Substitutions in an antibody Fv against an ANR family regulator

The target is an ANR family transcriptional regulator from Enterobacteriaceae, possibly a single domain of it: MKTCLLKHYYKYAHLASKAERLNNYILAEKLWRRAYVFCCDADTEWVSRRLAFCKKYLLRNGVDIK

The starting binder is an antibody Fv: VH: EVQLVQSGAEVKKPGESLKISCKGSGYTSNKPVIGWVRQMPGKGLEWMGDILPGISNAYYSEKFKVQVTISADKSISTAYLQWSSLKASDTAMYYCARFIQSGSGPSDYWGQGTLVTVSS VL: DIVMTQTPLSLSVTPGQPASISCRSSQSNLDEDIDSYVHWYLQKPGQSPQLLIYEETKRYEGVPDRFSGSGSGTDFTLKISRVEAEDVGVYYCMQRVLNTYTFGQGTKVEIK

Predicted complex (target, then binder):
């Protein structure tokens, strides 16, 4: 496992989590999408769940995310 | 070794629906990013959107998000671009491309293109 | 949204002479928290686009060393030190910022 790929994952996952805590789910979805590209297999389910939650939250709150 | 093979040319009339495909092979990663790019006759390249096929997560340019649907079937490594009602202005060459997974994200492999002609 | 402006839009070059193509972004990519990169592509007549330069300066595998890229911030340049007949086509810059990709309008390079 390459150290620089892990650094990119942790960077974007941290930024995405921070955006969620601030209720900025538009930004959080974009950041989790970047994190997904870098994640290891062990993190795939977690990241995909966060992405799904962000999309569902935005849809339920009337944001056009398509 | 990476290949993207697109479905064949289409001739359609305005108002008809269309779904074109992009089948990928030779990936070393299970997290490809597949994008769609439009090129109108005599014009430049326009990114339309892309998809993470593993989780069916699509993302669109603002220009195209109400015009097309991007989807994927990961069981057959295929991404799709779909119109519900074609317009003459949809006449163009459509490319799919694989984006490199590392941080910079260039598109290193491109499909051969699918020419879509929409005329009366 | 980001606009990538290429100059010139058309370039006619005597074989063996240098060529230079500029690309200007409407948005800086100096934000250290958000990744942003510029890449260069060539579309030869009748072909799909192919990657030439990635991350502003790095040549893709198999690309001749007569191609070079430079730039930072909002201004980026592709140079061909000696244009050959096989270099004919349309050159595009492309910027990625987070999840958004924007191509320039293209620069058509011809041999005169």

The site centres on a target helix carrying K30, R33, R34, Y36 and V37, with K11, Y12 and the C-terminal D64 and K66 also in contact. Binder residues are marked HC or LC for heavy or light chain, and unmarked residues belong to the target. Numbering is sequential along each chain, not by an antibody scheme.

All structures and outcomes here are computed predictions, untested by experiment. Each design is made from, and compared with, the best so far, called the incumbent.

The first design is HC S102R + LC N99P. HC S102 grazes F38, while LC N99 lies against R33 and hydrogen-bonds to the K30 backbone. The prediction flags a possible loss of affinity. The arginine finds no lasting partner, and the proline rests on K30 and R33 without the hydrogen bond. That missing bond, or added positive charge near a basic site, could be responsible.

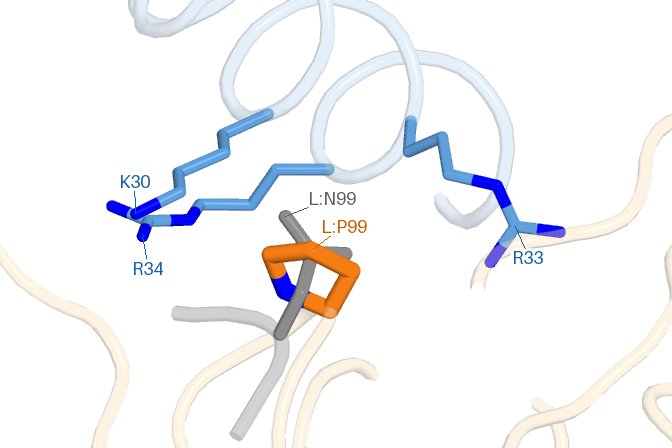
LC N99P beside K30, R33 and R34, with the old side chain gray, the new one orange and target residues blue. Dashes in these pictures mark polar contacts in a single prediction; the text goes by what most predictions agree on, which may be fewer bonds.

HC I51E + HC A58Y changes two residues that brush R33, the alanine also lying near K55. The pair likely disfavors complex formation. The glutamate makes no stable contact, and the tyrosine only skims R33 and K66. Neither seems to offer enough to offset the rearrangement elsewhere, which includes losing the HC K31 salt bridge to D41.

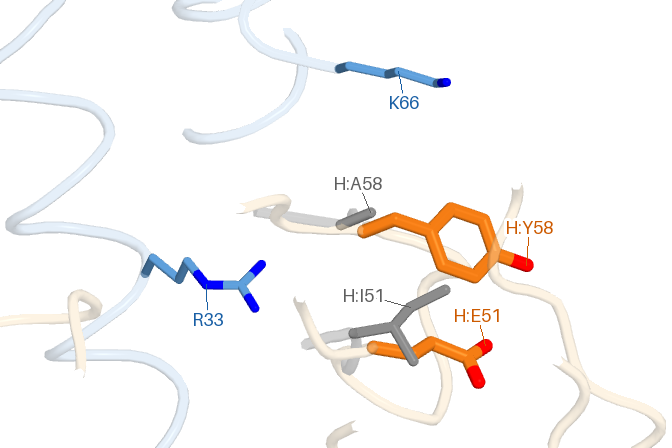
HC I51E + HC A58Y, shown with R33 and K66.

In HC K31H + HC I55L, both original residues lie on Y36, and the lysine also bonds to the C39 backbone and pairs with D41. With these substitutions in place, predicted binding falls. Histidine keeps the backbone bond but not the salt bridge, while leucine covers Y36 and S48. The lost charge is a plausible cause, though HC framework hydrogen bonds to K66 also disappear.

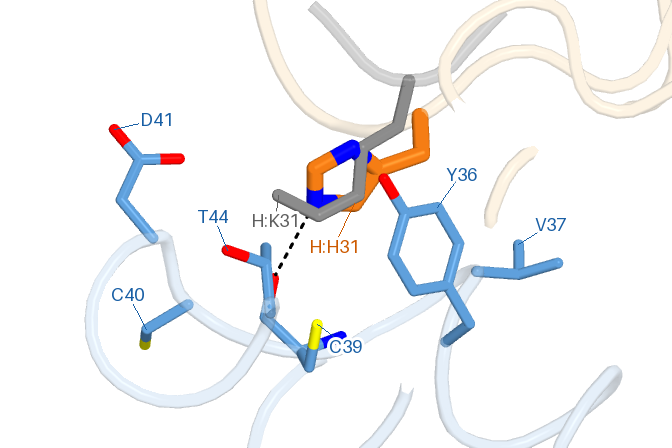
HC K31H among Y36, V37, C39 and D41.

Next is HC G54W + LC D35Q. The glycine sits at the edge of Y36, and the aspartate hydrogen-bonds to Y12 and pairs with R34. This sequence is predicted to bind more loosely. Its placement on the target is too uncertain to read contacts from, so the tryptophan's bulk and the missing carboxylate both remain suspects.

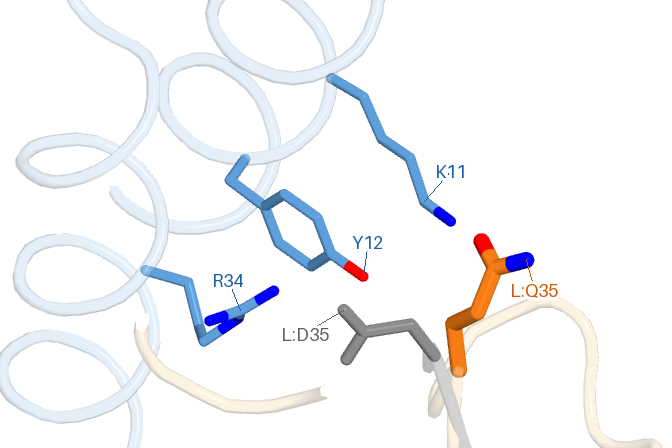
LC D35Q laid onto the incumbent's pose, near K11, Y12 and R34.

HC K31L + HC D50M replaces the lysine that reaches Y36, C39 and D41, and the aspartate that pairs with R33. With both introduced, modelled affinity drops sharply. No reliable bound arrangement emerges. Neither hydrophobic side chain can form a salt bridge, which probably matters at such a charged site.

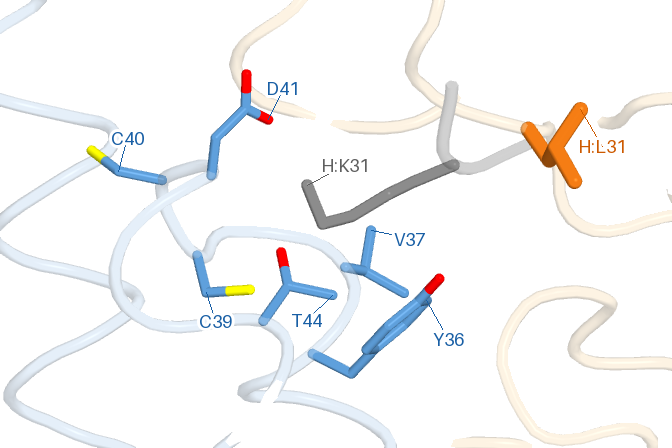
HC K31L superposed on the incumbent's pose, with Y36, C39 and D41.

HC K31I + HC D50W puts a branched and an aromatic side chain in place of the same partners of D41 and R33. Against the incumbent, the predicted outcome is a large loss. Again the binder cannot be placed with confidence. Different hydrophobic shapes fare alike, suggesting that at least one of these polar residues is important.

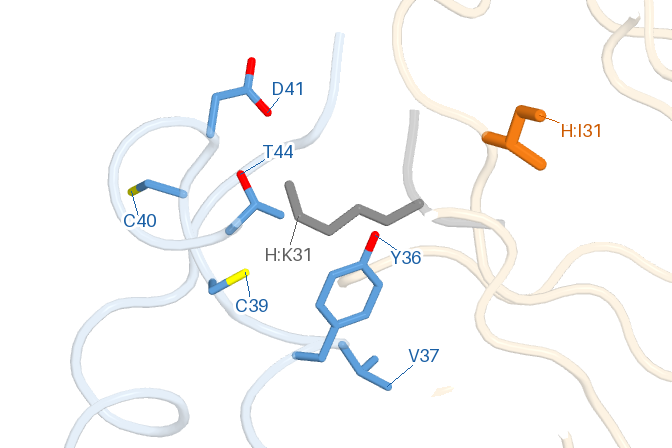
HC K31I, shown with Y36, C39 and D41.

In HC G54Q + HC Q101E, the glycine borders Y36, and the original glutamine lies on V37 and bonds to its backbone. The prediction flags a possible affinity gain, and this design becomes the incumbent. HC Q54 now packs against Y36 and hydrogen-bonds to it, whereas HC E101 keeps only a light touch on V37. The gain may come from the Y36 contact, from negative charge facing a basic helix, or both.

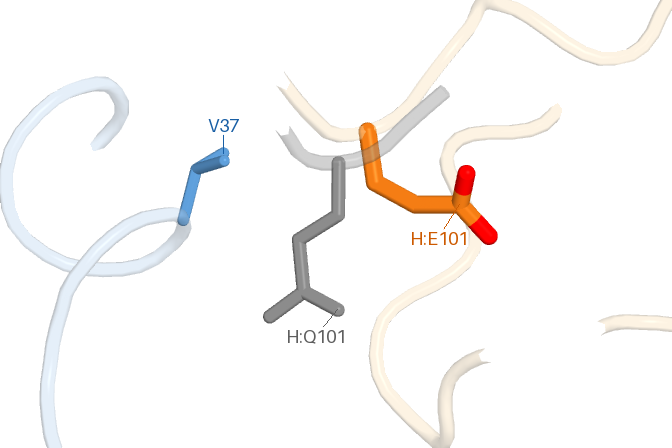
HC Q101E next to V37.

On that background comes HC S29F + HC I55L. The serine has no regular target contact, and the isoleucine now lies on Y36 and S48. The combination likely works against complex formation. Phenylalanine gains no partner and leucine keeps the same ones, but hydrogen bonds elsewhere go, including that from HC Q54 to Y36. The contacts at the substituted positions do not explain the loss.

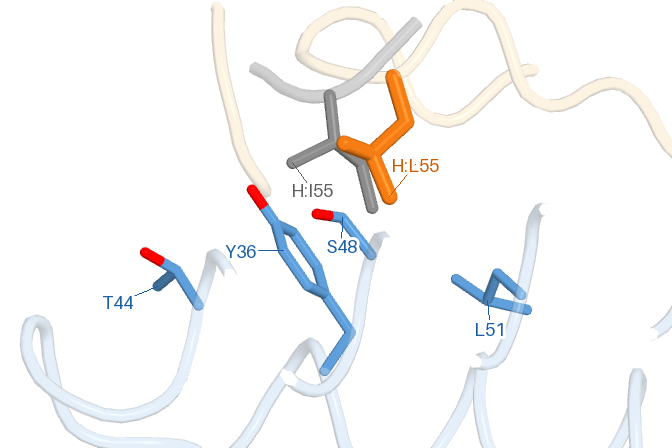
HC I55L among Y36, T44, S48 and L51.

HC L52V + LC D35E shortens the leucine spanning R33 and Y36 and lengthens the aspartate that engages Y12 and R34. With these in place, computed binding falls. Valine retains both neighbours, but the glutamate trades Y12 and R34 for a salt bridge to K11. Side-chain length may therefore matter at LC 35 even with charge conserved, although the smaller valine could contribute.

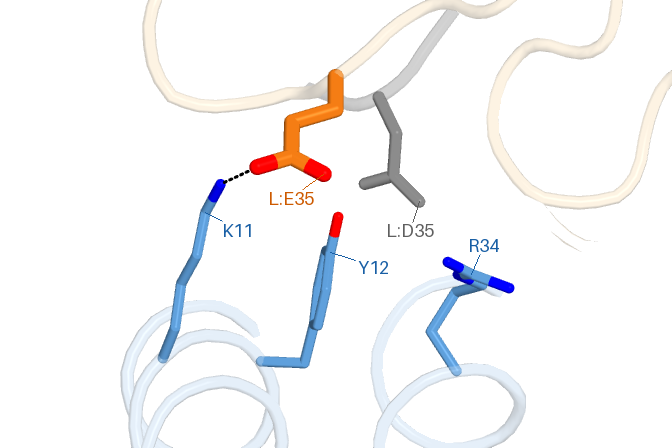
LC D35E with K11, Y12 and R34.

HC I51E + HC N57E alters two neighbours of R33: the isoleucine grazes it, and the asparagine hydrogen-bonds to it. The resulting sequence is expected to bind less tightly. HC E51 again has no steady partner, and HC E57 leaves R33 to pair with K55. HC L52 also comes off R33, so the new salt bridge seems a poor exchange for the hold on that arginine.

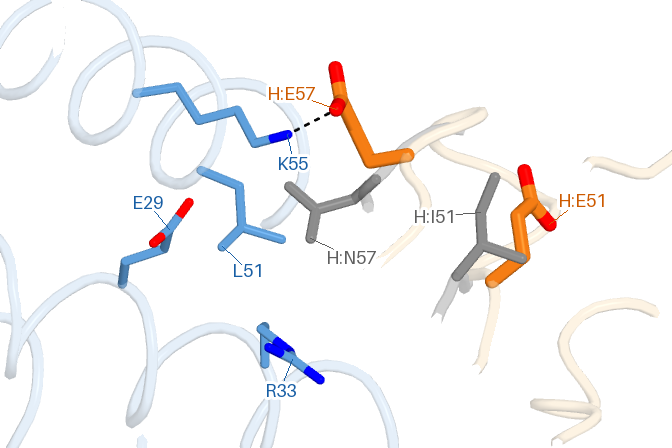
HC I51E + HC N57E with E29, R33, L51 and K55.

In HC I55L + LC R96H, the isoleucine covers Y36 and S48, and the binder's arginine sits close to the similarly charged R34. With the pair introduced, predicted affinity rises, and both substitutions are carried forward. Leucine stays on Y36, histidine only brushes R34, and HC E101 now forms a salt bridge with R34. Since HC I55L also appears in two losing designs, relief of charge repulsion is the likelier explanation, but LC R96H is never tested alone.

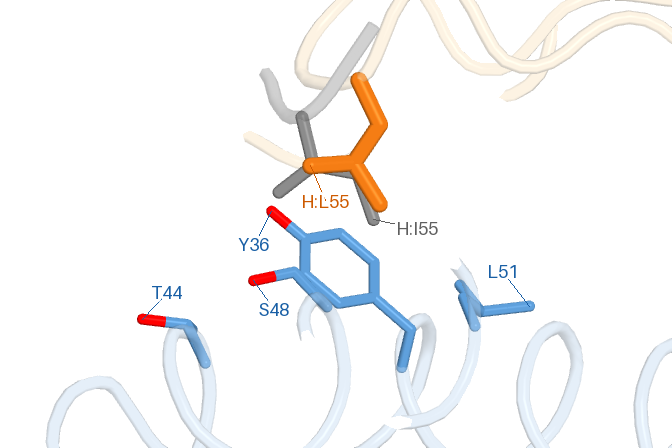
HC I55L, shown with Y36, T44, S48 and L51.

HC L55R + HC G103Y replaces that leucine on Y36 and a glycine lightly touching L5 and H8. Relative to the incumbent, the computed result is a loss. The arginine keeps Y36 and adds T44 and a salt bridge to D41, while the tyrosine lies across L5, H8 and F38. However, HC N57 loses a hydrogen bond to R33, HC K31 leaves Y36, and HC Y59 leaves K30. The larger side chains may win their contacts by displacing established ones.

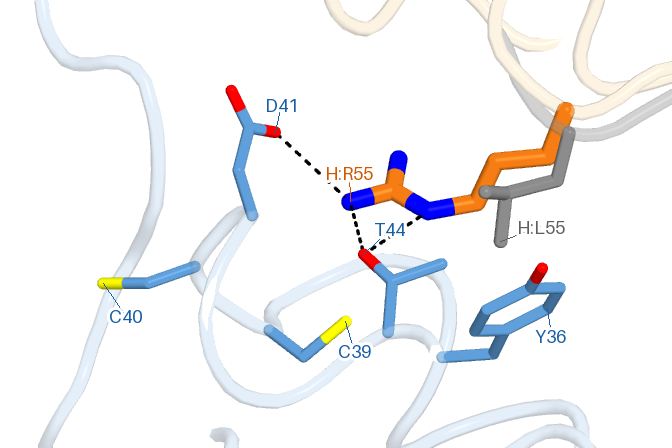
HC L55R near Y36, D41 and T44, with the earlier binder laid onto the new pose.

Next comes HC K31E + HC N57S. Here the lysine rests on Y36 and V37 and bonds to the C39 backbone, while the asparagine bonds to R33. The design is flagged for a possible drop in predicted affinity. Serine preserves hydrogen bonding to R33 and adds K55, but HC E31 disengages from the target. The charge reversal near acidic D41 looks the more probable cause.

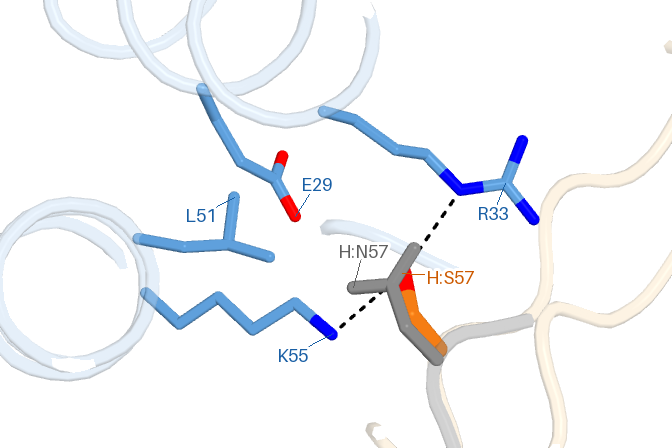
HC N57S with E29, R33, L51 and K55.

HC V33D + HC E101Y changes a valine at the fringe of R33 and V37, and the glutamate that pairs with R34 and lies on V37 and F38. This likely disfavors the complex. The aspartate forms no salt bridge with R33, and the tyrosine reaches L5 and F38 but gives up the one with R34. Aromatic packing may be no substitute for that charge pair.

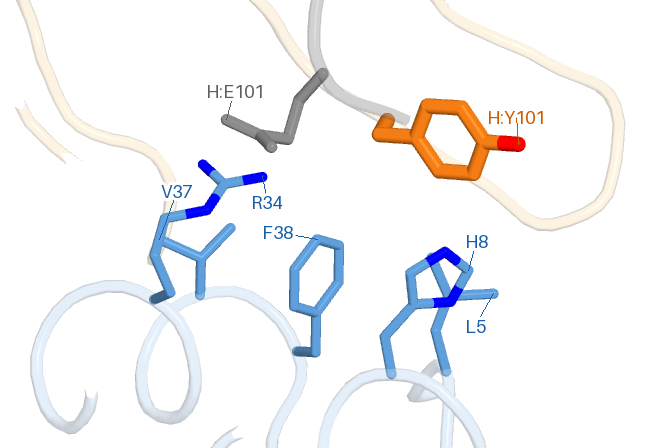
HC E101Y among L5, H8, R34, V37 and F38.

In HC K31Y + LC N99E, the lysine contacts Y36, V37 and the C39 backbone, while the asparagine now only skirts K30, R33 and R34. With both in place, modelled binding weakens. The glutamate makes salt bridges to R33 and R34, and the tyrosine lies on Y36 and T44 and bonds to D41. Losing the C39 bond may outweigh these additions, but the contacts give no clear answer.

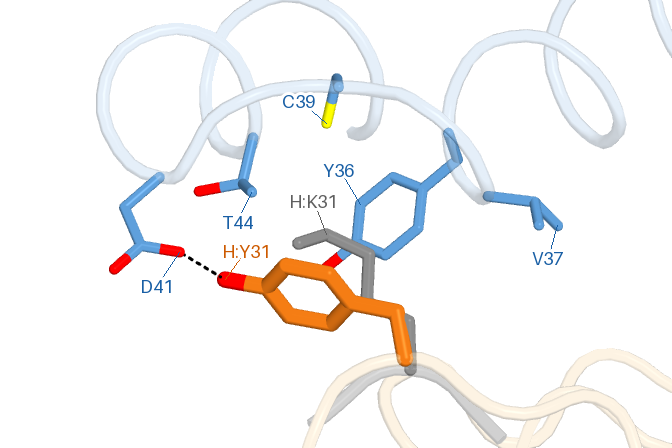
HC K31Y with Y36, V37, C39, D41 and T44.

HC Y59H + HC S104Y replaces a tyrosine resting on K30 and a serine that just reaches L5 and F38. This sequence is predicted to bind more tightly and becomes the incumbent. Histidine packs against and hydrogen-bonds to both E29 and R33. The new tyrosine settles among T3, C4, L5, V37 and F38, bonding to the backbones of T3 and V37. It appears to fill a largely nonpolar patch that serine is too small to cover, while histidine extends the polar network around R33. Either or both could account for the gain.

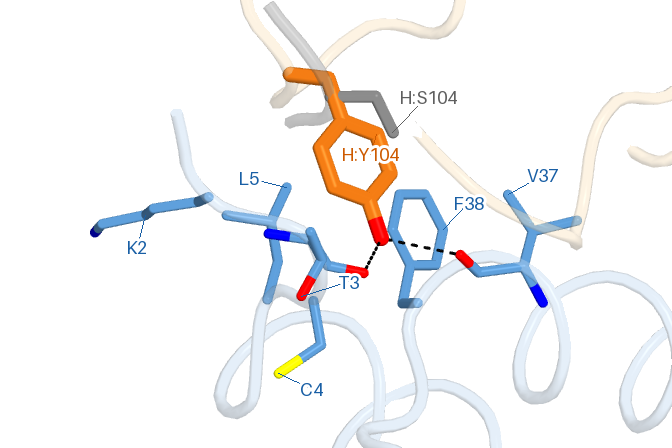
HC S104Y among T3, C4, L5, V37 and F38.

HC V33W + LC D35N enlarges the valine bordering R33 and V37, and neutralizes the aspartate that now pairs with K11 and bonds to Y12. With these introduced, expected affinity falls steeply. Tryptophan lies on V37, asparagine keeps only faint contact with K11 and Y12, and HC H59 loses its bond to R33. Loss of the LC anchor and crowding by the indole are both plausible causes.

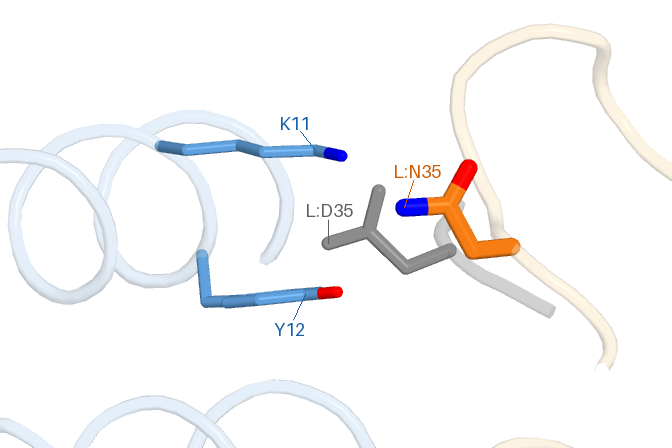
LC D35N beside K11 and Y12.

The best design overall carries HC G54Q + HC I55L + HC Y59H + HC Q101E + HC S104Y + LC R96H. It has a confidently modelled interface and is predicted to bind far better than the start.

Its sequence is: VH: EVQLVQSGAEVKKPGESLKISCKGSGYTSNKPVIGWVRQMPGKGLEWMGDILPQLSNAHYSEKFKVQVTISADKSISTAYLQWSSLKASDTAMYYCARFIESGYGPSDYWGQGTLVTVSS VL: DIVMTQTPLSLSVTPGQPASISCRSSQSNLDEDIDSYVHWYLQKPGQSPQLLIYEETKRYEGVPDRFSGSGSGTDFTLKISRVEAEDVGVYYCMQHVLNTYTFGQGTKVEIK

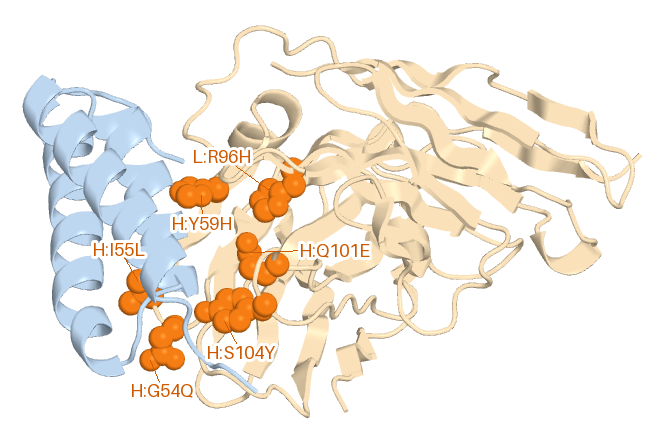
The whole final complex, with the target pale blue, the binder pale orange and side chains that differ from the start as orange spheres.

The predictions favor a binder that meets the two central arginines with well-placed acidic and polar groups. R33 takes a salt bridge from HC D50 and hydrogen bonds from HC N57, HC H59 and LC N99. R34 is best served by glutamate at HC 101, with histidine rather than arginine at LC 96. Beside this polar core, the favored design has aliphatic side chains at HC 52 and HC 55 against Y36, and tyrosine at HC 104 between the target's N-terminal segment and V37 and F38. At the flanks it keeps lysine at HC 31 to bond to the target backbone and aspartate at LC 35 for K11 and Y12, while the HC framework holds K66.

Because substitutions come in pairs, these individual preferences are inferences. With that caution, the predictions argue against replacing HC K31, HC D50 or LC D35, against positive charge beside R34, and against extra bulk or new salt bridges that come at the expense of the hydrogen bonds to R33.